A Nanobody Against the Transcriptional Regulator GfcR

The target is the transcriptional regulator GfcR from Archaeoglobus fulgidus, and the sequence shown may be one domain of it. The binder is a nanobody. Residues are numbered sequentially along each chain. Every structure and every binding effect described here is computed, not measured.

Target: MTKIETLVERARRLKEKGLTTEEIADELNVSRETALWLITRVGETPPSDIYVEWRELTKPSRLRLVAMAMADMIVSEVKEDIEVVVGIATSGIPLAAMVAEELGCEFTIYYPRKFKTDEEKPKGGILSENFARVSGKKCAIVDDITSTGRSIKEAIEVIEANDGKAVCAAVIVNKRGGNEIEGIPLLSMLKILRI
Starting binder: QVQLQESGGGLVQAGGSLRLSCAASGTISKQKAMGWYRQAPGKEREFVATISSGGRTAYADSVKGRFTISRDNAKNTVYLQMNSLKPEDTAVYYCAVLRLFSYVPVSGVDYWGQGTQVTVSS

Predicted structure:
């Protein structure tokens, strides 16, 4: 089965589970246009997009090296000391724990809210009750890949609603573009730039 | 104002021990890595040891097993315990705050201390 055929199957399964096109795009780290094409197969060719297969970096010993590099990037670019690392679930969780260990601080998890068919949208996801609290704390948000930045934007809002301060976001791959999100730095190890 | 201040250098006989300390200014992030470098007369400055704020360490091969780096994050202070000293360890020892978290070459250093002399007599 080709890589594109595998993505089609994953997108359709997520649609059957009730995710919106935008949520599927976030989950697969592709554009909304690509997610729509994967679900519907309308048109002869997929939209121009980039799918990042980063599986070789998820092996624990390699992921630790990635986390060390990410912690270095945060310390080099951010003047404030980080007190809590907030990992975007699910793929950001292991990375956040490892980054927090390198920084000598605590971590927690942000669970993005996945909407089902609904007339009213919740304001966002939730912070885990089982890990560090963000109240009164300077936070760094960590994820593996960002395409739209939606989960990061929501995490910033939830952190600040809980009396925390989001001081930066850091990702391995930035498909969204830009070096800033919601008024804080968006730090990227790799950026995907069009022309 | 001095951003890094070393202490603990001196003269010691071969086989002896010394403990260096280096306090960083409160304006320097406690989450940067810290380390020790040394420069013998007529030689280039070389890496000795580093420690991250999370406690990860690295050592030059020439000092492994004899030197131990440690830090107190609350005081933003790094220490170098030097045991089984040899005449070849004679150098000015410099405290450093690193630009890159795991980067050990001299070019990766953000701030240097003024240095403290360590002299090991035979």
């Amino acid at each position: 089965m080709t890589k594109i055929e595998t993505l089609v199957e994953r997108a359709r399964r997520l649609k059957e589970k009730g995710l919106t096109t935008e949520e599927i795009a976030d989950e697969l780290n592709v554009s909304r246009e690509t997610a729509l094409w994967l679900i519907t197969r309308v048109g002869e060719t997929p939209p121009s997009d980039i799918y990042v297969e980063w599986r070789e970096l998820t092996k624990p010993s390699r992921l630790r090296l990635v986390a060390m590099a990410m912690a270095d990037m945060i310390v080099s670019e951010v003047k404030e000391d980080i007190e809590v690392v907030v990992g975007i679930a699910t793929s950001g969780i292991p990375l956040a724990a490892m980054v927090a260990e390198e920084l000598g601080c605590e971590f927690t998890i942000y669970y993005p809210r996945k909407f089902k068919t609904d007339e009213e949208k919740p304001k966002g996801g939730i912070l885990s009750e089982n890990f560090a609290r963000v109240s009164g704390k300077k936070c760094a948000i960590v994820d593996d890949i960002t395409s739209t930045g939606r989960s990061i934007k929501e995490a910033i809002e939830v952190i600040e609603a809980n009396d925390g301060k989001a001081v930066c976001a850091a990702v391995i791959v930035n498909k969204r573009g830009g070096n800033e999100i919601e008024g804080i730095p968006l730090l990227s190890m790799l950026k995907i730039l069009r022309i | 104002q001095v951003q890094l201040q070393e202490s603990g250098g001196g003269l010691v006989q071969a086989g002896g021990s010394l403990r260096l300390s280096c306090a960083a200014s409160g304006t320097i992030s406690k989450q940067k890595a810290m380390g020790w470098y040394r420069q013998a007369p007529g030689k280039e400055r070389e890496f000795v040891a580093t420690i991250s704020s999370g406690g990860r360490t690295a050592y030059a091969d020439s000092v492994k097993g004899r030197f131990t780096i440690s830090r107190d994050n609350a005081k933003n202070t790094v220490y170098l315990q030097m045991n089984s000293l040899k005449p070849e360890d004679t150098a000015v020892y410099y405290c450093a705050v690193l630009r890159l978290f795991s980067y050990v070459p001299v070019s990766g250093v953000d701030y240097w201390g003024q240095g403290t002399q360590v002299t090991v007599s035979s």

Round 1. The edits are F101V/Y103L, both in the binder's CDR3. In the starting design, Phe101 lies against the target's Asp72, while Tyr103 has no steady contact with the target. The predicted affinity conferred by F101V/Y103L exceeds that of the starting design, so the pair becomes the running best. Val101 now rests against Ala71, Asp72, Val75 and Glu102 of the target, and its backbone hydrogen-bonds to Asp72. Leu103 still finds no steady partner, but the backbone of binder Lys30 gains a hydrogen bond to Asp81. A compact aliphatic side chain plausibly suits the surface around Ala71 and Val75, though the two edits are not tested apart.

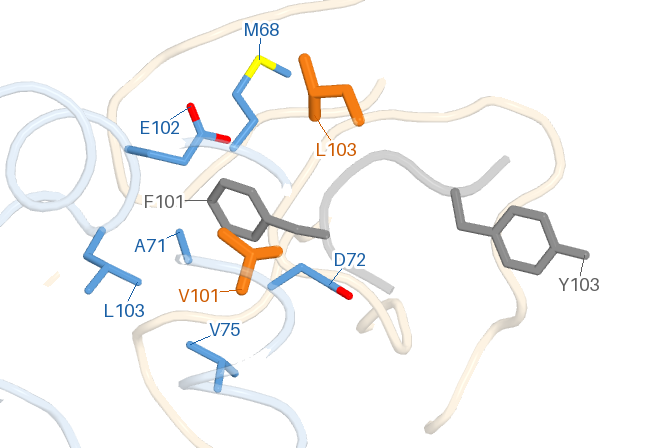
F101V and Y103L, with the old side chains in gray, the new ones in orange and target residues, including Ala71, Asp72, Val75 and Glu102, in blue. These views use one predicted model apiece and draw its polar contacts as dashes; some don't hold up in repeat predictions, and the text doesn't count them.

Round 2. The edits are G54N/V101P, in CDR2 and CDR3. Gly54 of the running best shares a backbone-to-backbone hydrogen bond with the target's Glu102. Val101 has the contacts described above. Checked in silico, G54N/V101P looks like a binder downgrade, and the running best stands. The model settles on no reliable placement for either new residue, so there are no new contacts to read. Proline is rigid and a poor backbone hydrogen-bonder, which may cost the link to Asp72, but Asn54 could equally be at fault.

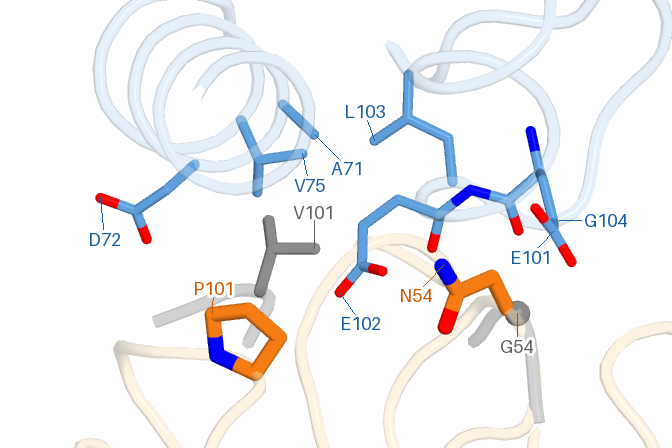
G54N and V101P laid onto the earlier design's pose, near target residues Asp72, Val75, Glu102 and Gly104.

Round 3. The edits are S29Y/G54Y, in CDR1 and CDR2. Ser29 hydrogen-bonds to the target's Asp81, and Gly54 holds its backbone link to Glu102. When S29Y/G54Y is modeled, the complex with the target is predicted to be strongly destabilized, and the running best is kept. Neither tyrosine has a dependable modeled position. Both edits put a large aromatic ring where a very small residue sat, so crowding is a reasonable inference, but the result cannot be divided between them.

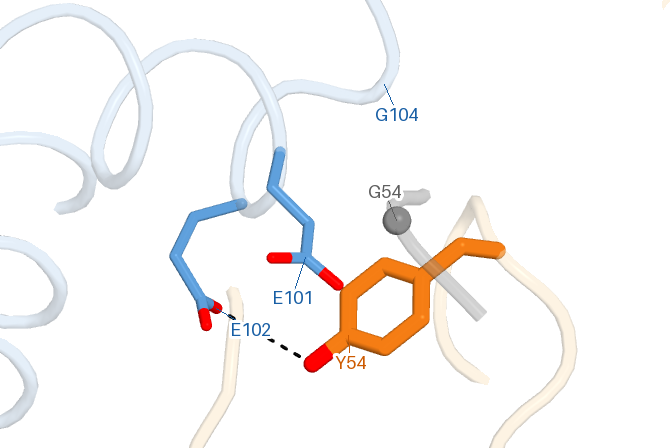
G54Y beside target residues Glu101, Glu102 and Gly104.

Round 4. The edit is Q31N, in CDR1. The side chain of Gln31 hydrogen-bonds to the target's backbone at Ile82 and Leu103, and it also lies against Asp81, Ile82 and Leu103. The predicted affinity conferred by Q31N exceeds that of the running best, and Asn31 is carried forward. It keeps both backbone hydrogen bonds and its contact with Ile82 and Leu103, but gives up Asp81. Binder Ser53 also loses a hydrogen bond to the backbone of Glu102. Asparagine carries the same amide on a shorter chain, which may fit more neatly here. The contacts alone, being fewer, do not explain the gain.

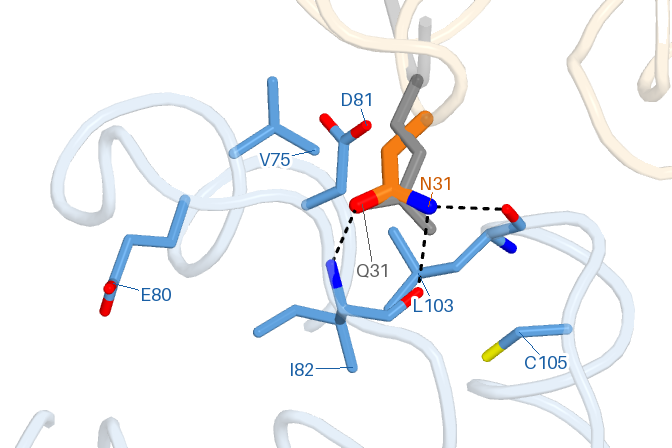
Q31N among target residues Asp81, Ile82 and Leu103.

Round 5. The edits are G54S/V101P. In the running best, Gly54 makes only light contact with the target's Glu101, Glu102 and Gly104. Val101 rests against Ala71, Asp72 and Val75, with its backbone hydrogen-bonded to Asp72. Checked in silico, G54S/V101P looks like a binder downgrade, and the running best stands. The side chain of Ser54 gains a hydrogen bond to the backbone of Glu101, but Pro101 merely grazes Glu102, and binder Arg56 loses its contact with Met68. The likely cost is what Val101 gave up at Ala71, Asp72 and Val75. Proline at 101 has now lost with two different partners, which is suggestive but not proof.

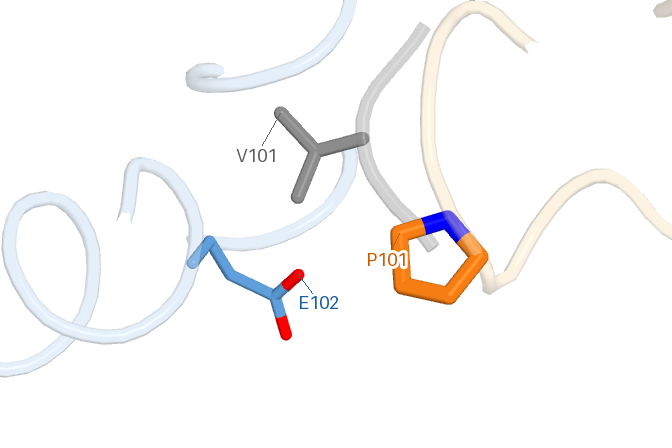
V101P near the target's Glu102, with the old binder laid onto the new pose.

Round 6. The edits are G54V/R99Q, in CDR2 and CDR3. Gly54 touches Glu101, Glu102 and Gly104 lightly, and Arg99 makes slight contact with the target's Val75. When G54V/R99Q is modeled, the complex is predicted to be strongly destabilized, and the running best is retained. The new side chains cannot be placed with confidence. Such light contacts do not account for so large a loss. Valine adds bulk at 54 and glutamine removes a positive charge at 99, and either change could matter.

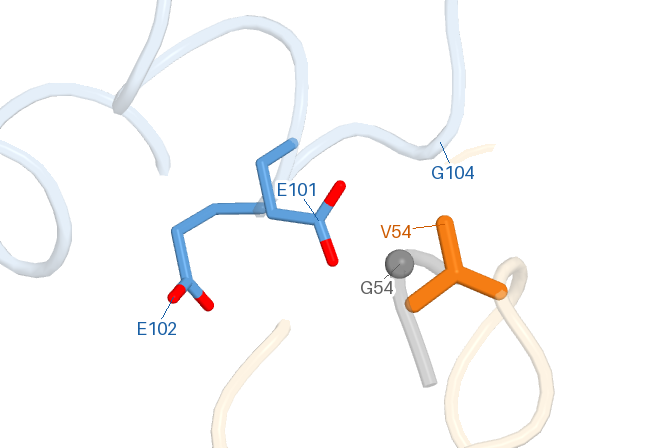
G54V beside target residues Glu101, Glu102 and Gly104.

Round 7. The edits are S53H/L100H, in CDR2 and CDR3. The side chain of Ser53 hydrogen-bonds to the backbone of the target's Leu103 and rests against that residue, while Leu100 lies on Asp72. The predicted affinity conferred by S53H/L100H trails that of the running best by a wide margin, so neither edit is carried forward. No trustworthy contacts emerge for the histidines. A bulky ring in place of the small Ser53 may be hard to accommodate, but the change at Leu100 is just as open to suspicion.

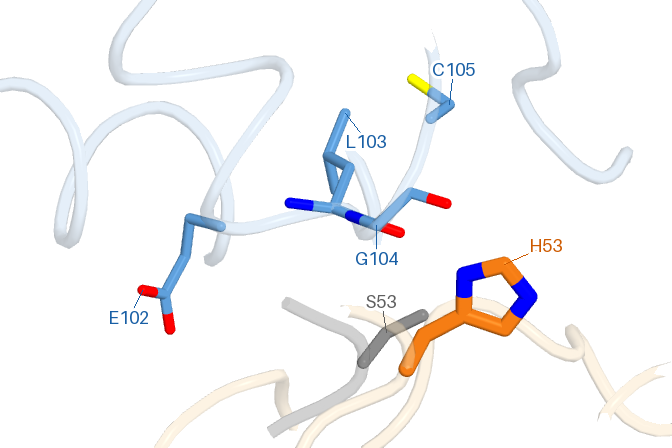
S53H near target residues Glu102, Leu103 and Gly104.

Round 8. The edits are V101I/P105G, both in CDR3. Val101 rests against Ala71, Asp72 and Val75 and hydrogen-bonds to Asp72 through its backbone, whereas Pro105 has no steady target contact. Checked in silico, V101I/P105G looks like a binder upgrade and becomes the running best. Ile101 keeps only a light touch on Glu102, and Gly105 remains without a steady contact. Around them, Leu100 and Ser102 of the binder now reach Met68, and Arg56 exchanges Met68 for Glu101. Ser53 loses its hydrogen bond to the backbone of Leu103. The new hydrophobic contact between Leu100 and Met68 may help, but the two edits cannot be credited separately.

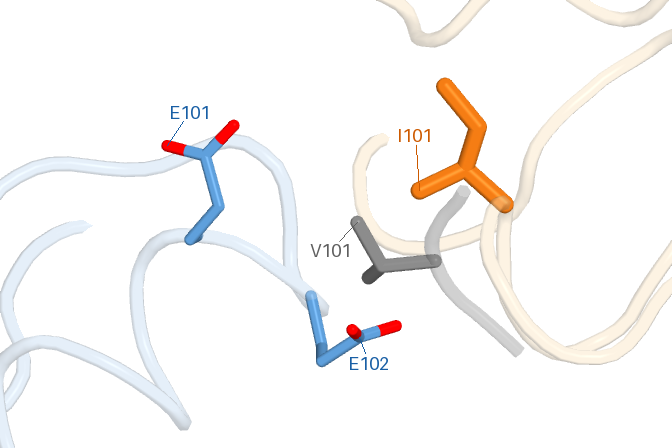
V101I near target residues Glu101 and Glu102, with the old binder laid onto the new pose.

Round 9. The edits are R56S/R99L, in CDR2 and CDR3. Arg56 forms a salt bridge with the target's Glu101 and lies against it, although the like-charged Arg64 is close by. Arg99 forms a salt bridge with Asp72 and rests on Val75. When R56S/R99L is modeled, the complex is predicted to be strongly destabilized, and the running best is unchanged. The model offers no firm position for either replacement. Two positive charges facing acidic residues disappear together, so lost charge pairing is the natural inference, without showing which arginine matters more.

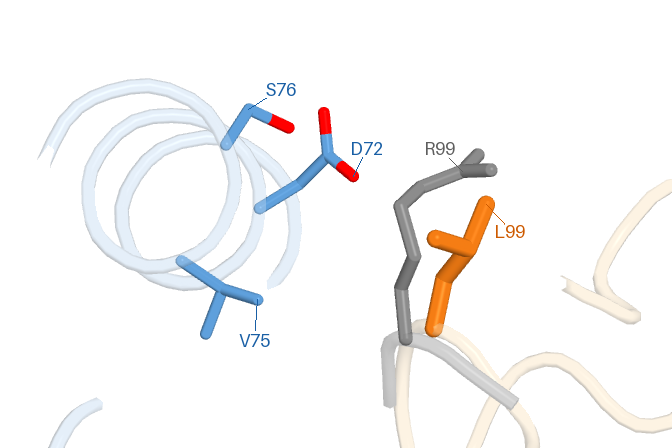
R99L beside target residues Asp72, Val75 and Ser76.

Round 10. The edit is N31H. The side chain of Asn31 hydrogen-bonds to the target's backbone at Ile82 and Leu103 and lies against both residues. The predicted affinity conferred by N31H trails that of the running best by a wide margin, and Asn31 stays. His31 has no well-defined modeled contacts. As a single edit, this isolates the position: a bulkier ring probably cannot stand in for the amide that both asparagine and glutamine supply.

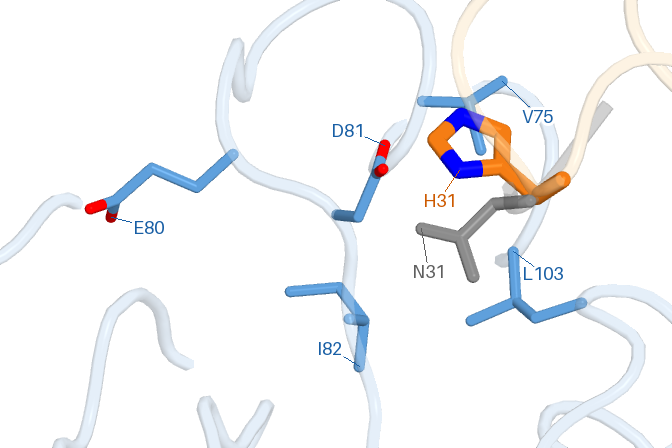
N31H among target residues Asp81, Ile82 and Leu103.

Round 11. The edits are A33G/A58I, in CDR1 and CDR2. Neither alanine has a steady contact with the target. Checked in silico, A33G/A58I looks like a binder upgrade, and both edits join the running best. Gly33 and Ile58 also lack steady target contacts, so the contacts do not explain the gain. An indirect effect within the nanobody is possible, but nothing here shows it or separates the two edits.

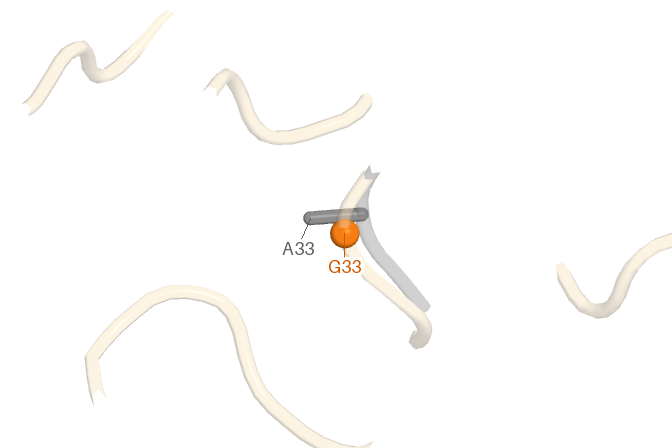
A33G, with no target residue close enough to be drawn.

Round 12. The edits are I101H/S102M, neighbors in CDR3. Ile101 rests on the target's Glu102. Ser102 hydrogen-bonds to Glu102 and also lies against Met68. When I101H/S102M is modeled, the complex is predicted to be strongly destabilized, and the running best remains. His101 only brushes Glu102, and Met102 keeps Met68 but not the hydrogen bond. Elsewhere, Lys30 loses its backbone hydrogen bond to Asp81, and Arg56 loses its salt bridge with Glu102. Methionine's nonpolar side chain cannot replace serine's polar link to Glu102, which is one likely part of the loss.

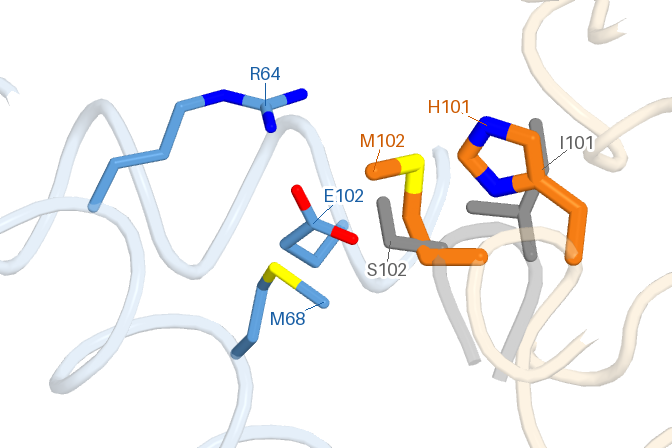
I101H and S102M near target residues Arg64, Met68 and Glu102.

Round 13. The edits are K32Y/R56K, in CDR1 and CDR2. Lys32 lies against the target's Val75. Arg56 forms salt bridges with Glu101 and Glu102 and rests on Glu101, with Arg64 nearby. The predicted affinity conferred by K32Y/R56K trails that of the running best by a wide margin, so both original residues stay. Tyr32 still covers Val75, and Lys56 keeps Glu101 but loses the salt bridge with Glu102. Ser53 regains a hydrogen bond to the backbone of Leu103, and Arg99 reaches Val75 and Ser76. With so much preserved, the contacts do not explain the size of the loss. The positive charge given up at 32 may contribute.

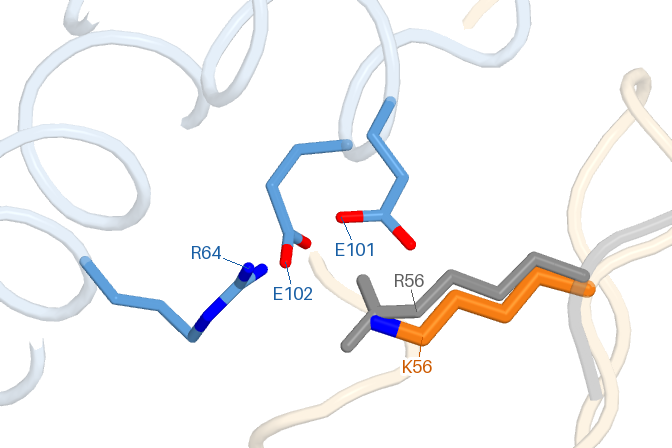
R56K beside target residues Arg64, Glu101 and Glu102.

Round 14. The edit is R56L. Arg56 has the same surroundings as before: salt bridges with Glu101 and Glu102, and the like charge of Arg64. Checked in silico, R56L looks like a wash, and the running best keeps its arginine. Leu56 still lies against Glu101 but forms no salt bridge. Losing the attraction to the glutamates may be offset by losing the repulsion from Arg64. This single edit suggests that the charge at 56 is dispensable, at least when leucine replaces it.

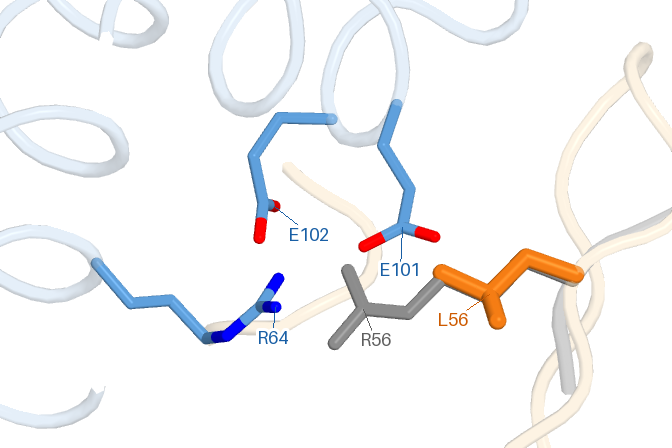
R56L beside target residues Arg64, Glu101 and Glu102.

Round 15. The edits are S29A/L100R, in CDR1 and CDR3. Ser29 hydrogen-bonds to the target's Asp81, and Leu100 rests against Met68, Ala71, Asp72 and Glu102. When S29A/L100R is modeled, the complex is predicted to be strongly destabilized, and the running best holds. Neither new residue can be located reliably. Alanine cannot make serine's side-chain hydrogen bond, and arginine puts a charge beside nonpolar Met68 and Ala71. Both are plausible costs, and they remain entangled.

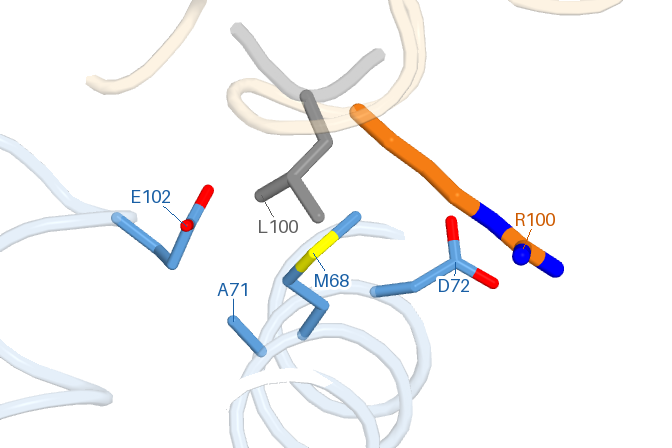
L100R laid onto the earlier design's pose, near target residues Met68, Ala71, Asp72 and Glu102.

Round 16. The edits are R56Q/L100Y, in CDR2 and CDR3. Arg56 bridges to Glu101 and Glu102, and Leu100 lies across Met68, Ala71, Asp72 and Glu102. The predicted affinity conferred by R56Q/L100Y trails that of the running best by a wide margin, and neither edit is kept. The model gives no clear contacts for Gln56 or Tyr100. Tyrosine is larger and more polar than leucine and may fit poorly at 100, but a contribution from Gln56 cannot be excluded.

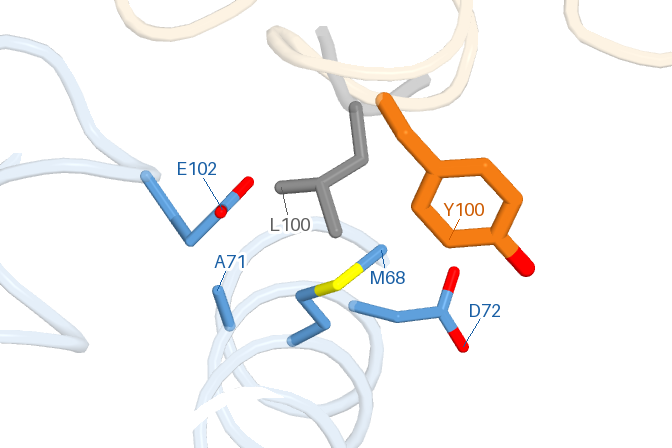
L100Y near target residues Met68, Ala71, Asp72 and Glu102.

The overall best is the design reached in round 11. Relative to the start, it carries Q31N/A33G/A58I/F101I/Y103L/P105G. Its binding is predicted to be far better than the starting design's, and its modeled interface is held with moderate confidence.

Final binder: QVQLQESGGGLVQAGGSLRLSCAASGTISKNKGMGWYRQAPGKEREFVATISSGGRTIYADSVKGRFTISRDNAKNTVYLQMNSLKPEDTAVYYCAVLRLISLVGVSGVDYWGQGTQVTVSS

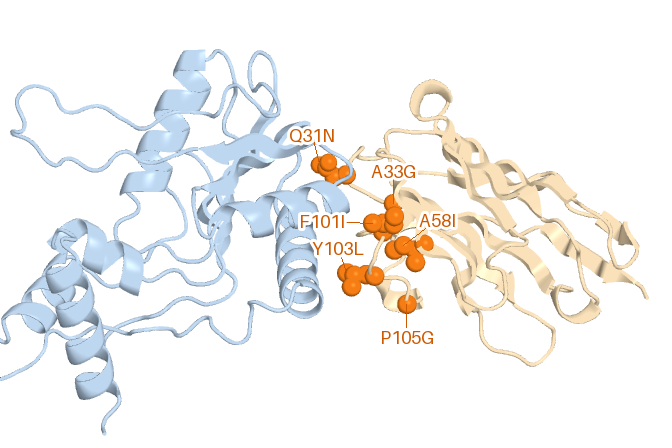
The whole final complex, with the target in pale blue, the binder in pale orange and the side chains that differ from the start as orange spheres.

What this target wants from a binder, as far as the predictions go, is a small amide at 31, a nonpolar side chain at 100 and positive charge facing its acidic residues. Position 31 is the clearest lesson. Asparagine is favored over glutamine, both reach the backbone of Ile82 and Leu103, and histidine is strongly disfavored.

In CDR3, the predictions favor leucine at 100, against Met68 and Ala71. Histidine, arginine and tyrosine all fall far behind there, though each arrives with another edit. At 101, valine and then isoleucine appear in improved designs, while proline and histidine appear only in losing ones, again always in company. Serine at 102 is worth keeping for its hydrogen bond to Glu102, and arginine at 99 for its salt bridge with Asp72, although neither is tested alone.

In CDR1 and CDR2, serine at 29 pairs with Asp81, lysine at 32 covers Val75, and serine at 53 meets the backbone of the loop near Leu103 and Gly104. Replacements at all three lose, but only in pairs. Glycine at 54 is the cautious choice, since every larger residue tried there sits in a losing pair. Position 56 is more tolerant: arginine can engage Glu101 and Glu102, yet leucine alone is predicted to do about as well.

The predictions therefore advise against bulk at 31, and more tentatively against bulk at 29, 53 and 54, against polar or charged side chains at 100, and against removing the positive charge at 99. The gain that came with glycine at 33 and isoleucine at 58 is a reminder that residues without steady target contacts can still matter, for reasons the modeled interface does not reveal.